Client: The target is an RNA polymerase sigma-70 region 2 domain-containing protein from Sphingomonadales.

Target sequence: MRADGVTLGRLMAEAQRGDRRAYAQLLQECAGWLKRFYGRRVPPCQIDDLIQETLMSVHGKRATYDPTRPFLPWLAAIARCSPSAPMAQI

Starting nanobody: QVQLVESGGGLAQAGGSLRLSCAASGRTRSLKSMAWFRQPPGKEREFVAAGLRMIDFTYYADSVKGRFTISRDNAKNTVYLQMNSLKPEDTAVYYCAASPLFSLDDEELYAYWGQGTQVTVSS

Predicted starting complex, target first:
Amino acid sequence: MRADGVTLGRLMAEAQRGDRRAYAQLLQECAGWLKRFYGRRVPPCQIDDLIQETLMSVHGKRATYDPTRPFLPWLAAIARCSPSAPMAQI
Amino acid sequence: QVQLVESGGGLAQAGGSLRLSCAASGRTRSLKSMAWFRQPPGKEREFVAAGLRMIDFTYYADSVKGRFTISRDNAKNTVYLQMNSLKPEDTAVYYCAASPLFSLDDEELYAYWGQGTQVTVSS
């Protein structure tokens, strides 16, 4: 079953409060979402490296997510601005 | 497609230290987490510690927090377990495990396992 944006936001909020299992689940679900996101934007050979780079950014910025706001727009913003993404300079 | 090889086990005195190593080889770029589990004599295998490969995030069983430290060297595809303040209760076969998933203490999510290394802590 694919987690939705409301579920992902809840998992991140739980992770922000110290739930390490929720964080591991969040990272796993984000990886799946990012695979679909990049799958329509970049060649297949780049997808895994971009997912890893984006998840490292998610980790570094995890305290900046506002749990009262939608999660997927926050994730998409990080994914579009990833340093190695083709559109990072635009 | 991933092989794991543990080393560094042996005999220690209570209060002593040991450092375990687990070298991964093969298609290691797919791995997202690595962990240590242990099986004490006559008991079920239990979680010890986990770390994510590319993210600085670690997780410990309560029984080892503050005494054991998991670390990694991504260039060598190796994970370590520094075991300090050893107790006889730490006596077990220690297993390295790896997962293509972001897993912590959920043993079922670990796809690859080493053969184990014996750690014995005497009084």
């Amino acid at each position: 079953m694919r987690a939705d944006g409301v579920t992902l936001g809840r998992l991140m909020a739980e992770a922000q409060r110290g739930d390490r299992r929720a964080y591991a689940q969040l990272l796993q679900e984000c990886a799946g979402w990012l695979k679909r996101f990049y799958g329509r934007r970049v060649p297949p050979c780049q997808i895994d490296d971009l997912i890893q780079e984006t998840l490292m950014s998610v980790h570094g910025k995890r305290a900046t997510y506002d749990p009262t706001r939608p999660f997927l727009p926050w994730l998409a913003a990080i994914a579009r601005c990833s340093p190695s993404a083709p559109m990072a300079q635009i | 497609q991933v092989q794991l090889v543990e080393s560094g086990g042996g005999l220690a005195q209570a209060g002593g230290s040991l450092r375990l190593s687990c070298a991964a080889s093969g298609r290691t770029r797919s791995l997202k987490s690595m962990a240590w589990f242990r099986q004490p004599p006559g008991k079920e295998r239990e979680f010890v510690a986990a770390g994510l490969r590319m993210i600085d995030f670690t997780y410990y069983a309560d029984s080892v927090k503050g005494r054991f430290t998991i670390s990694r060297d991504n260039a060598k595809n190796t994970v370590y377990l520094q075991m300090n303040s050893l107790k006889p209760e730490d006596t077990a076969v220690y297993y390295c495990a790896a997962s293509p998933l972001f897993s912590l203490d959920d043993e079922e999510l670990y796809a690859y396992w080493g053969q184990g290394t014996q750690v014995t802590v005497s009084s």

Consultant: Every statement about binding rests on a prediction, with structures and outcomes alike computed rather than measured.

Client: Numbering each chain sequentially, what does the nanobody mutation I55S do?

Consultant: I55, in CDR2, lies against the target's L27, L55 and H59. With serine there, predicted binding is greatly reduced, and no reliable pose emerges. A small polar side chain probably leaves this largely hydrophobic patch uncovered.

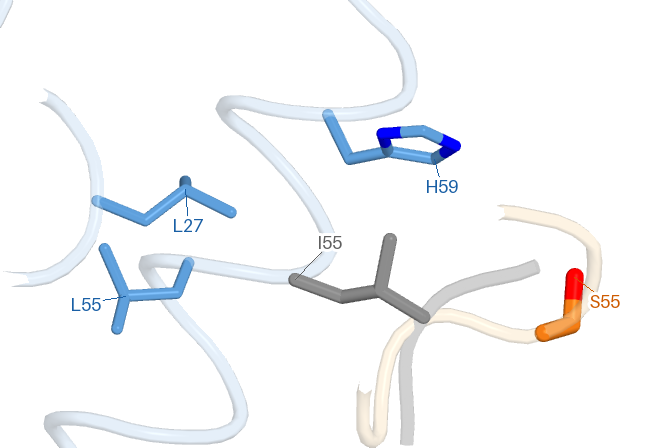
I55S near target L27, L55 and H59, with the old side chain gray, the new one orange and target residues blue. Dashes in these pictures mark polar contacts in a single prediction; only those that persist from model to model count as bonds in the text.

Client: What about L104P in CDR3?

Consultant: L104 rests on target R20 and A24. The mutant is predicted to bind far worse and has no dependable pose. Proline lacks leucine's reach and constrains the backbone, so it may distort the loop as well as losing contacts.

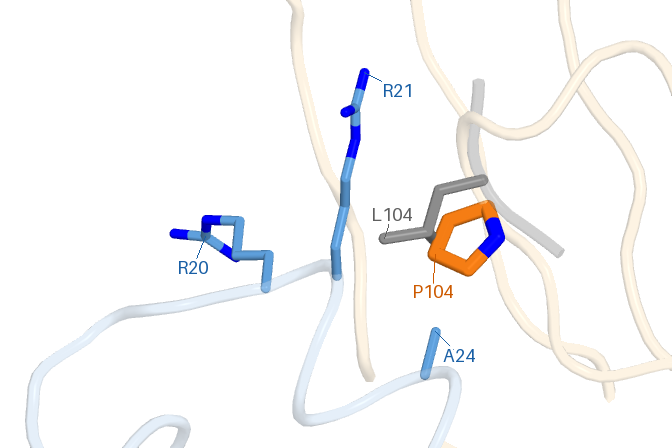
L104P beside target R20, R21 and A24.

Client: And I55W/F57Q?

Consultant: I55 covers the target's L27 patch, while F57, also in CDR2, contacts target R20 and Y23. Predicted affinity decreases sharply, leaving the placement uncertain. Tryptophan may be too bulky, and glutamine gives up an aromatic face, but their effects cannot be separated.

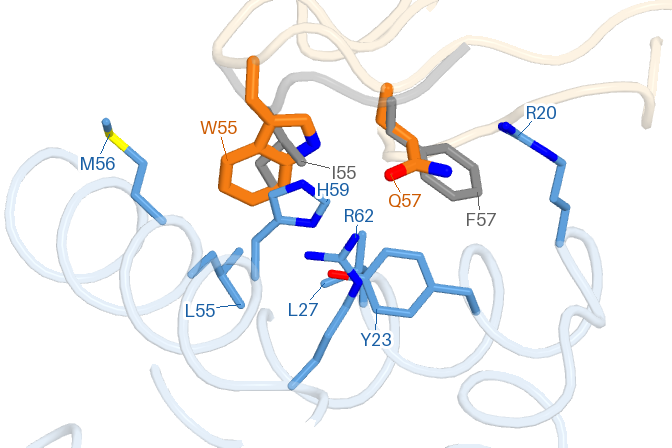
I55W/F57Q with target residues including R20, Y23, L27, L55 and H59.

Client: How does S99G/L101F fare?

Consultant: Both are in CDR3, where S99 makes no lasting target contact and L101 touches target Q28. Predicted binding is essentially unchanged, so the parent sequence stays. G99 makes no lasting contact either, and F101 still meets Q28, suggesting the larger ring adds little.

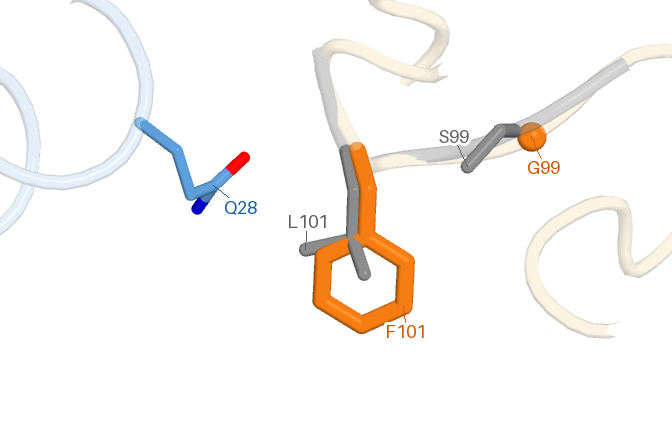
S99G/L101F near target Q28.

Client: What happens with L104I?

Consultant: This replaces the leucine on target R20 and A24 with its isomer, and predicted binding is reduced. I104 retains only A24. Nanobody I55 gains target M56, but L101 loses its contact with target Q28, and F102 its backbone hydrogen bond to that residue. Branching nearer the backbone may shift CDR3.

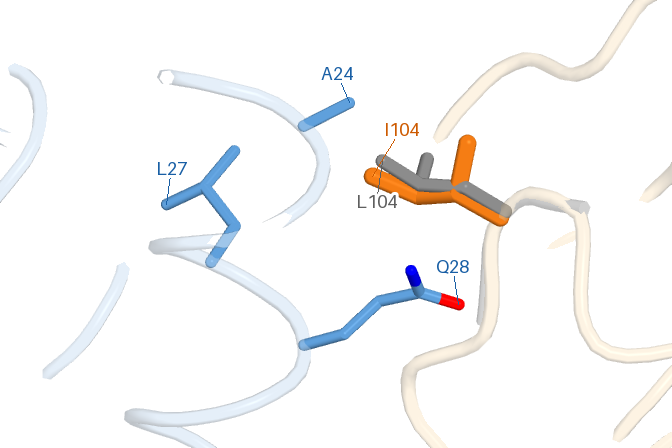
L104I with target A24, L27 and Q28, the parent superposed on the mutant.

Client: And F102L?

Consultant: F102, in CDR3, sits against target L27, Q28 and L55 and makes that backbone hydrogen bond to Q28. Predicted affinity decreases steeply, and the mutant cannot be placed with confidence. Leucine is hydrophobic too, so the site probably needs the size and flat shape of a ring.

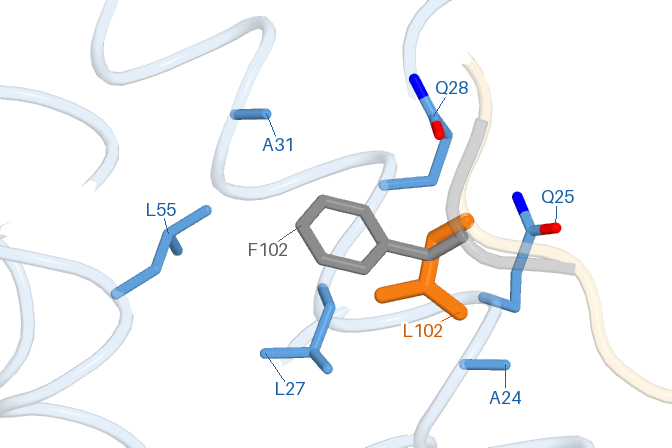
F102L superposed on the parent's pose, near target L27, Q28, A31 and L55.

Client: What does R53V do?

Consultant: R53, in CDR2, hydrogen-bonds to target Q52. The mutant is predicted to bind better and becomes the parent sequence. V53 has no persistent target contact, so the contacts do not explain the gain. Possibly a long, charged side chain costs more to hold there than its hydrogen bond repays.

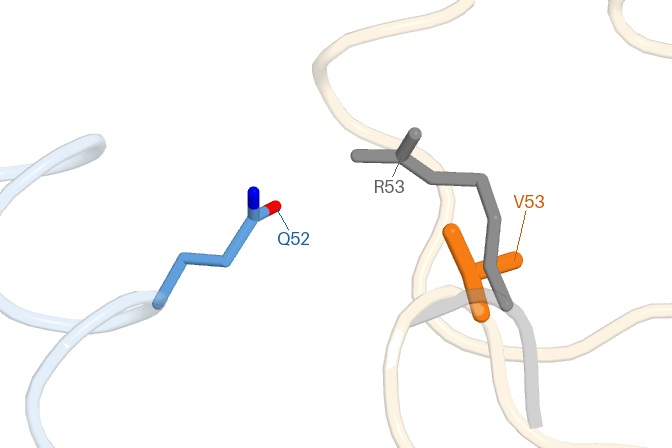
R53V beside target Q52.

Client: What about F57Y?

Consultant: In this parent sequence, F57 touches target R20, Y23 and H59. Adding the hydroxyl reduces predicted binding. Y57 keeps all three partners, but nanobody I55 loses target L55, and T58 loses its backbone hydrogen bond to target R20. The hydroxyl may nudge CDR2 out of position.

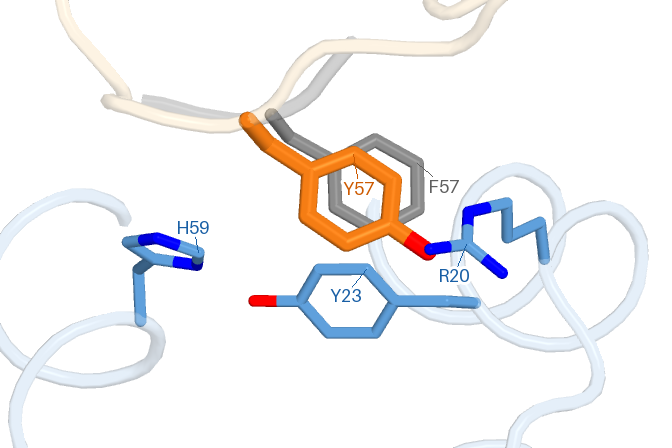
F57Y among target R20, Y23 and H59.

Client: And D56F/D105Y?

Consultant: D56, in CDR2, has a backbone hydrogen bond to target H59, and D105, in CDR3, forms a salt bridge with target R21. Predicted binding is much reduced, with no trustworthy pose. Tyrosine cannot preserve the salt bridge, and two new rings may crowd the interface, though either mutation could be responsible.

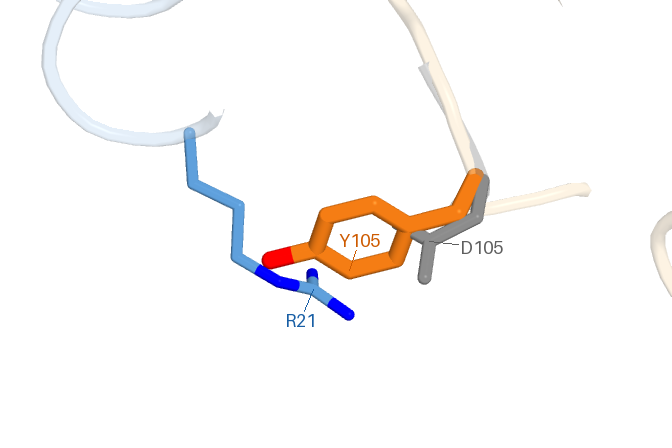
D105Y near target R21, with the mutant superposed on the parent's pose.

Client: How does M54K do?

Consultant: M54, in CDR2, leans on target Q52 and M56. With lysine, predicted affinity decreases. K54 keeps Q52 but loses M56, probably because a charged tip is a poor partner for that nonpolar side chain.

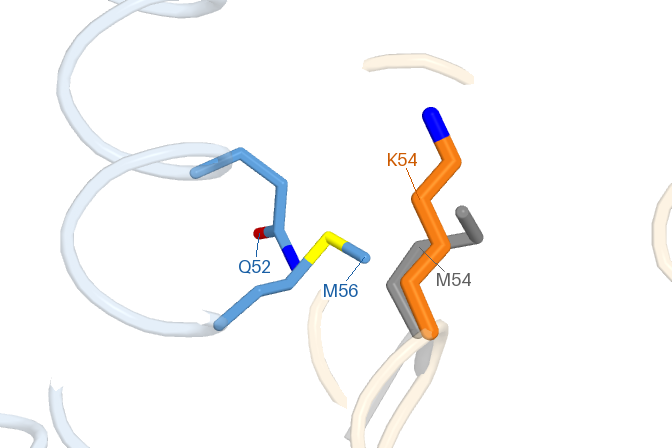
M54K beside target Q52 and M56.

Client: What about F57Y/Y59L?

Consultant: F57 contacts target R20, Y23 and H59, and its CDR2 neighbour Y59 also rests on R20. Predicted binding stays about level, and neither mutation is kept. Both new residues retain those contacts, and nanobody D105 now packs against target R21. Since F57Y alone lowers predicted binding, Y59L appears to compensate, perhaps by giving the loop more room.

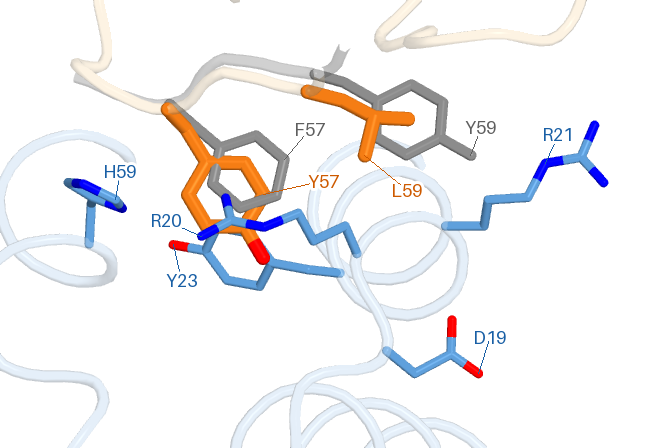
F57Y/Y59L with target R20, R21, Y23 and H59.

Client: And K32R/F102Y?

Consultant: K32, in CDR1, has no regular target contact, while F102 meets target L27, Q28 and L55. Predicted binding is improved, and both mutations join R53V in the parent sequence. R32 now lies against target Q52, and Y102 keeps the ring's contacts while adding a hydrogen bond to Q52.

Elsewhere, nanobody V53 gains a backbone hydrogen bond to Q52, and Y59 a hydrogen bond to target R21. Nanobody M54, I55 and L104 lose target Q52, L27 and R20, respectively. The richer network around Q52 plausibly outweighs those losses, but neither mutation can be credited alone.

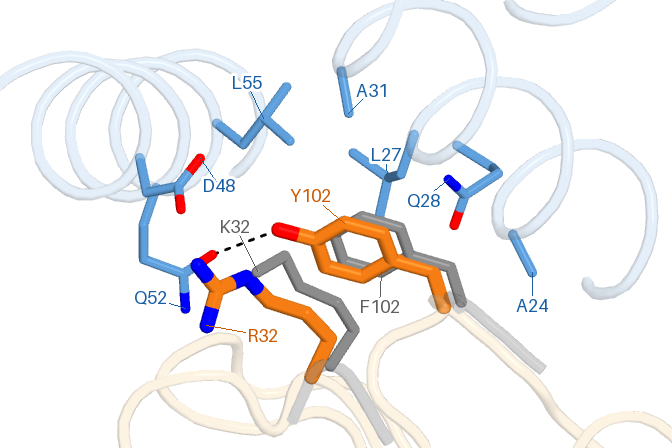
K32R/F102Y with target residues including L27, Q28, Q52 and L55.

Client: What does Y102V do?

Consultant: Y102 spans target L27, Q28 and L55, hydrogen-bonding to Q28 through its backbone and also to Q52. The valine mutant is predicted to bind much worse. V102 keeps L27 and Q28 and picks up target A24, but loses L55 and Q52. New contacts from nanobody M54 to Q52 and Y59 to target R21 do not make up for it. Like leucine, valine seems too small to replace the ring.

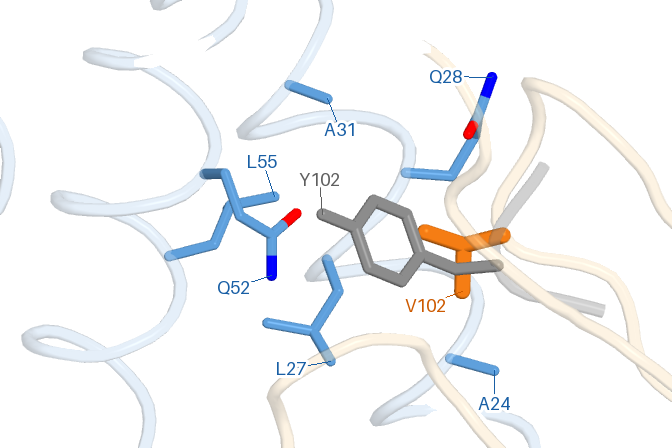
Y102V among target A24, L27, Q28, Q52 and L55.

Client: And Y102R/L104V?

Consultant: Y102 links the target's L27 patch to Q52, and L104 currently touches target R21 and A24. Predicted affinity decreases greatly, and the nanobody adopts a different pose. R102 forms salt bridges with target D48 and D49 and contacts Q52, including through a backbone hydrogen bond, while V104 has no stable contact. The new charge pairs apparently cannot replace the lost packing, although the blame cannot be assigned to one mutation.

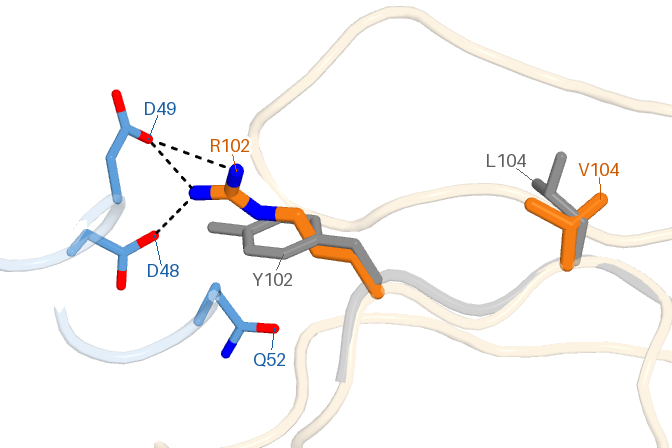
Y102R/L104V with target D48, D49 and Q52, the parent superposed on the mutant.

Client: How about T58Q/L101T?

Consultant: T58, in CDR2, makes a backbone hydrogen bond to target R20, and L101 touches target Q28. There is no real change in predicted binding, so the parent sequence stands. Q58 and T101 preserve both contacts. A backbone bond can survive a change of side chain, and position 101 again looks tolerant.

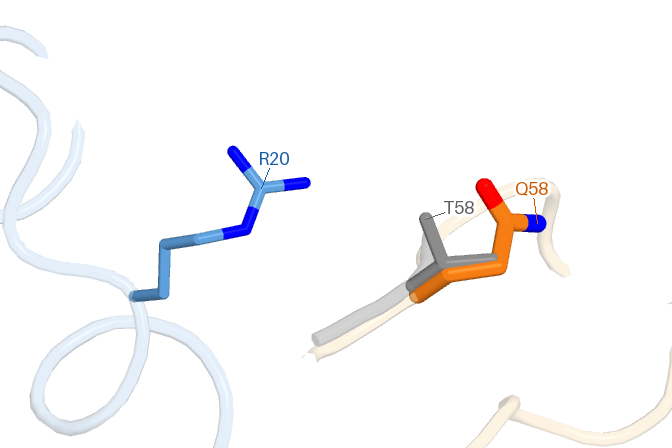
T58Q beside target R20.

Client: What does F57Y do in the current parent sequence?

Consultant: F57 still sits against target R20, Y23 and H59. The mutant is again predicted to bind worse. Y57 holds the same contacts, and nanobody L104 even regains R20, so the contacts offer no explanation. Partly burying a hydroxyl without a partner may be the cost.

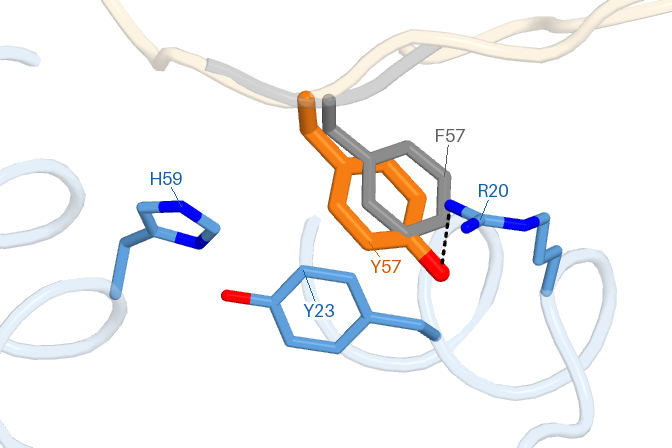
F57Y in the current parent, with target R20, Y23 and H59.

Client: And S103T?

Consultant: S103 lies between Y102 and L104 in CDR3, with no consistent target contact. Predicted affinity increases, and the mutation is kept. T103 makes no consistent contact either, but L104 recovers target R20. That contact also returns with F57Y, so it is unlikely to be the whole explanation. Threonine's branch may steady the loop.

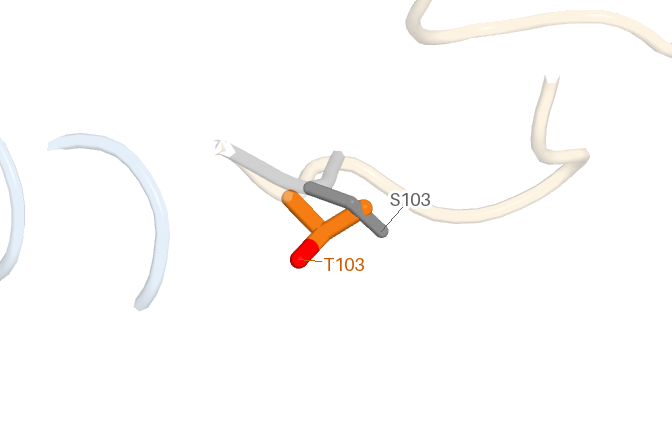
S103T, with no target residue close enough to be drawn.

Client: Which design is best overall?

Consultant: The one carrying K32R/R53V/F102Y/S103T. It is predicted to bind far better than the starting nanobody, and its interface is modelled with confidence.

Final sequence: QVQLVESGGGLAQAGGSLRLSCAASGRTRSLRSMAWFRQPPGKEREFVAAGLVMIDFTYYADSVKGRFTISRDNAKNTVYLQMNSLKPEDTAVYYCAASPLYTLDDEELYAYWGQGTQVTVSS

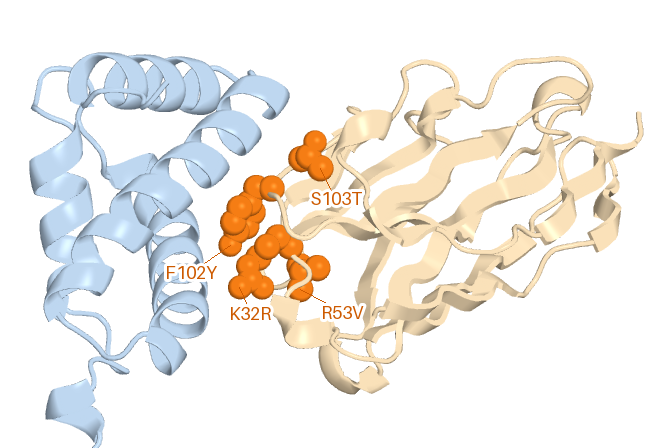
The whole final complex, with the target pale blue, the nanobody pale orange and side chains that differ from the start as orange spheres.

Client: What does this target want from a binder?

Consultant: The predictions favor well-fitted nonpolar side chains on its helical face. In CDR3, that means an aromatic ring at 102 over target L27, Q28 and L55, with tyrosine also reaching Q52, and leucine at 104 against target R20 and A24. In CDR2, they favor methionine at 54 on target M56, isoleucine at 55 against target L55, M56 and H59, and phenylalanine at 57 against target R20, Y23 and H59.

Around that core, the favored design has salt bridges from nanobody R29 to target D49 and from D105 to target R21, though neither is examined in isolation. It also has R32 against target Q52, and backbone hydrogen bonds from positions 53, 56 and 58. Valine is preferred to arginine at 53 and threonine to serine at 103, while 58 and 101 appear permissive.

The predictions argue against lysine at 54, serine at 55, tyrosine alone at 57, proline or isoleucine at 104, and giving up the ring at 102.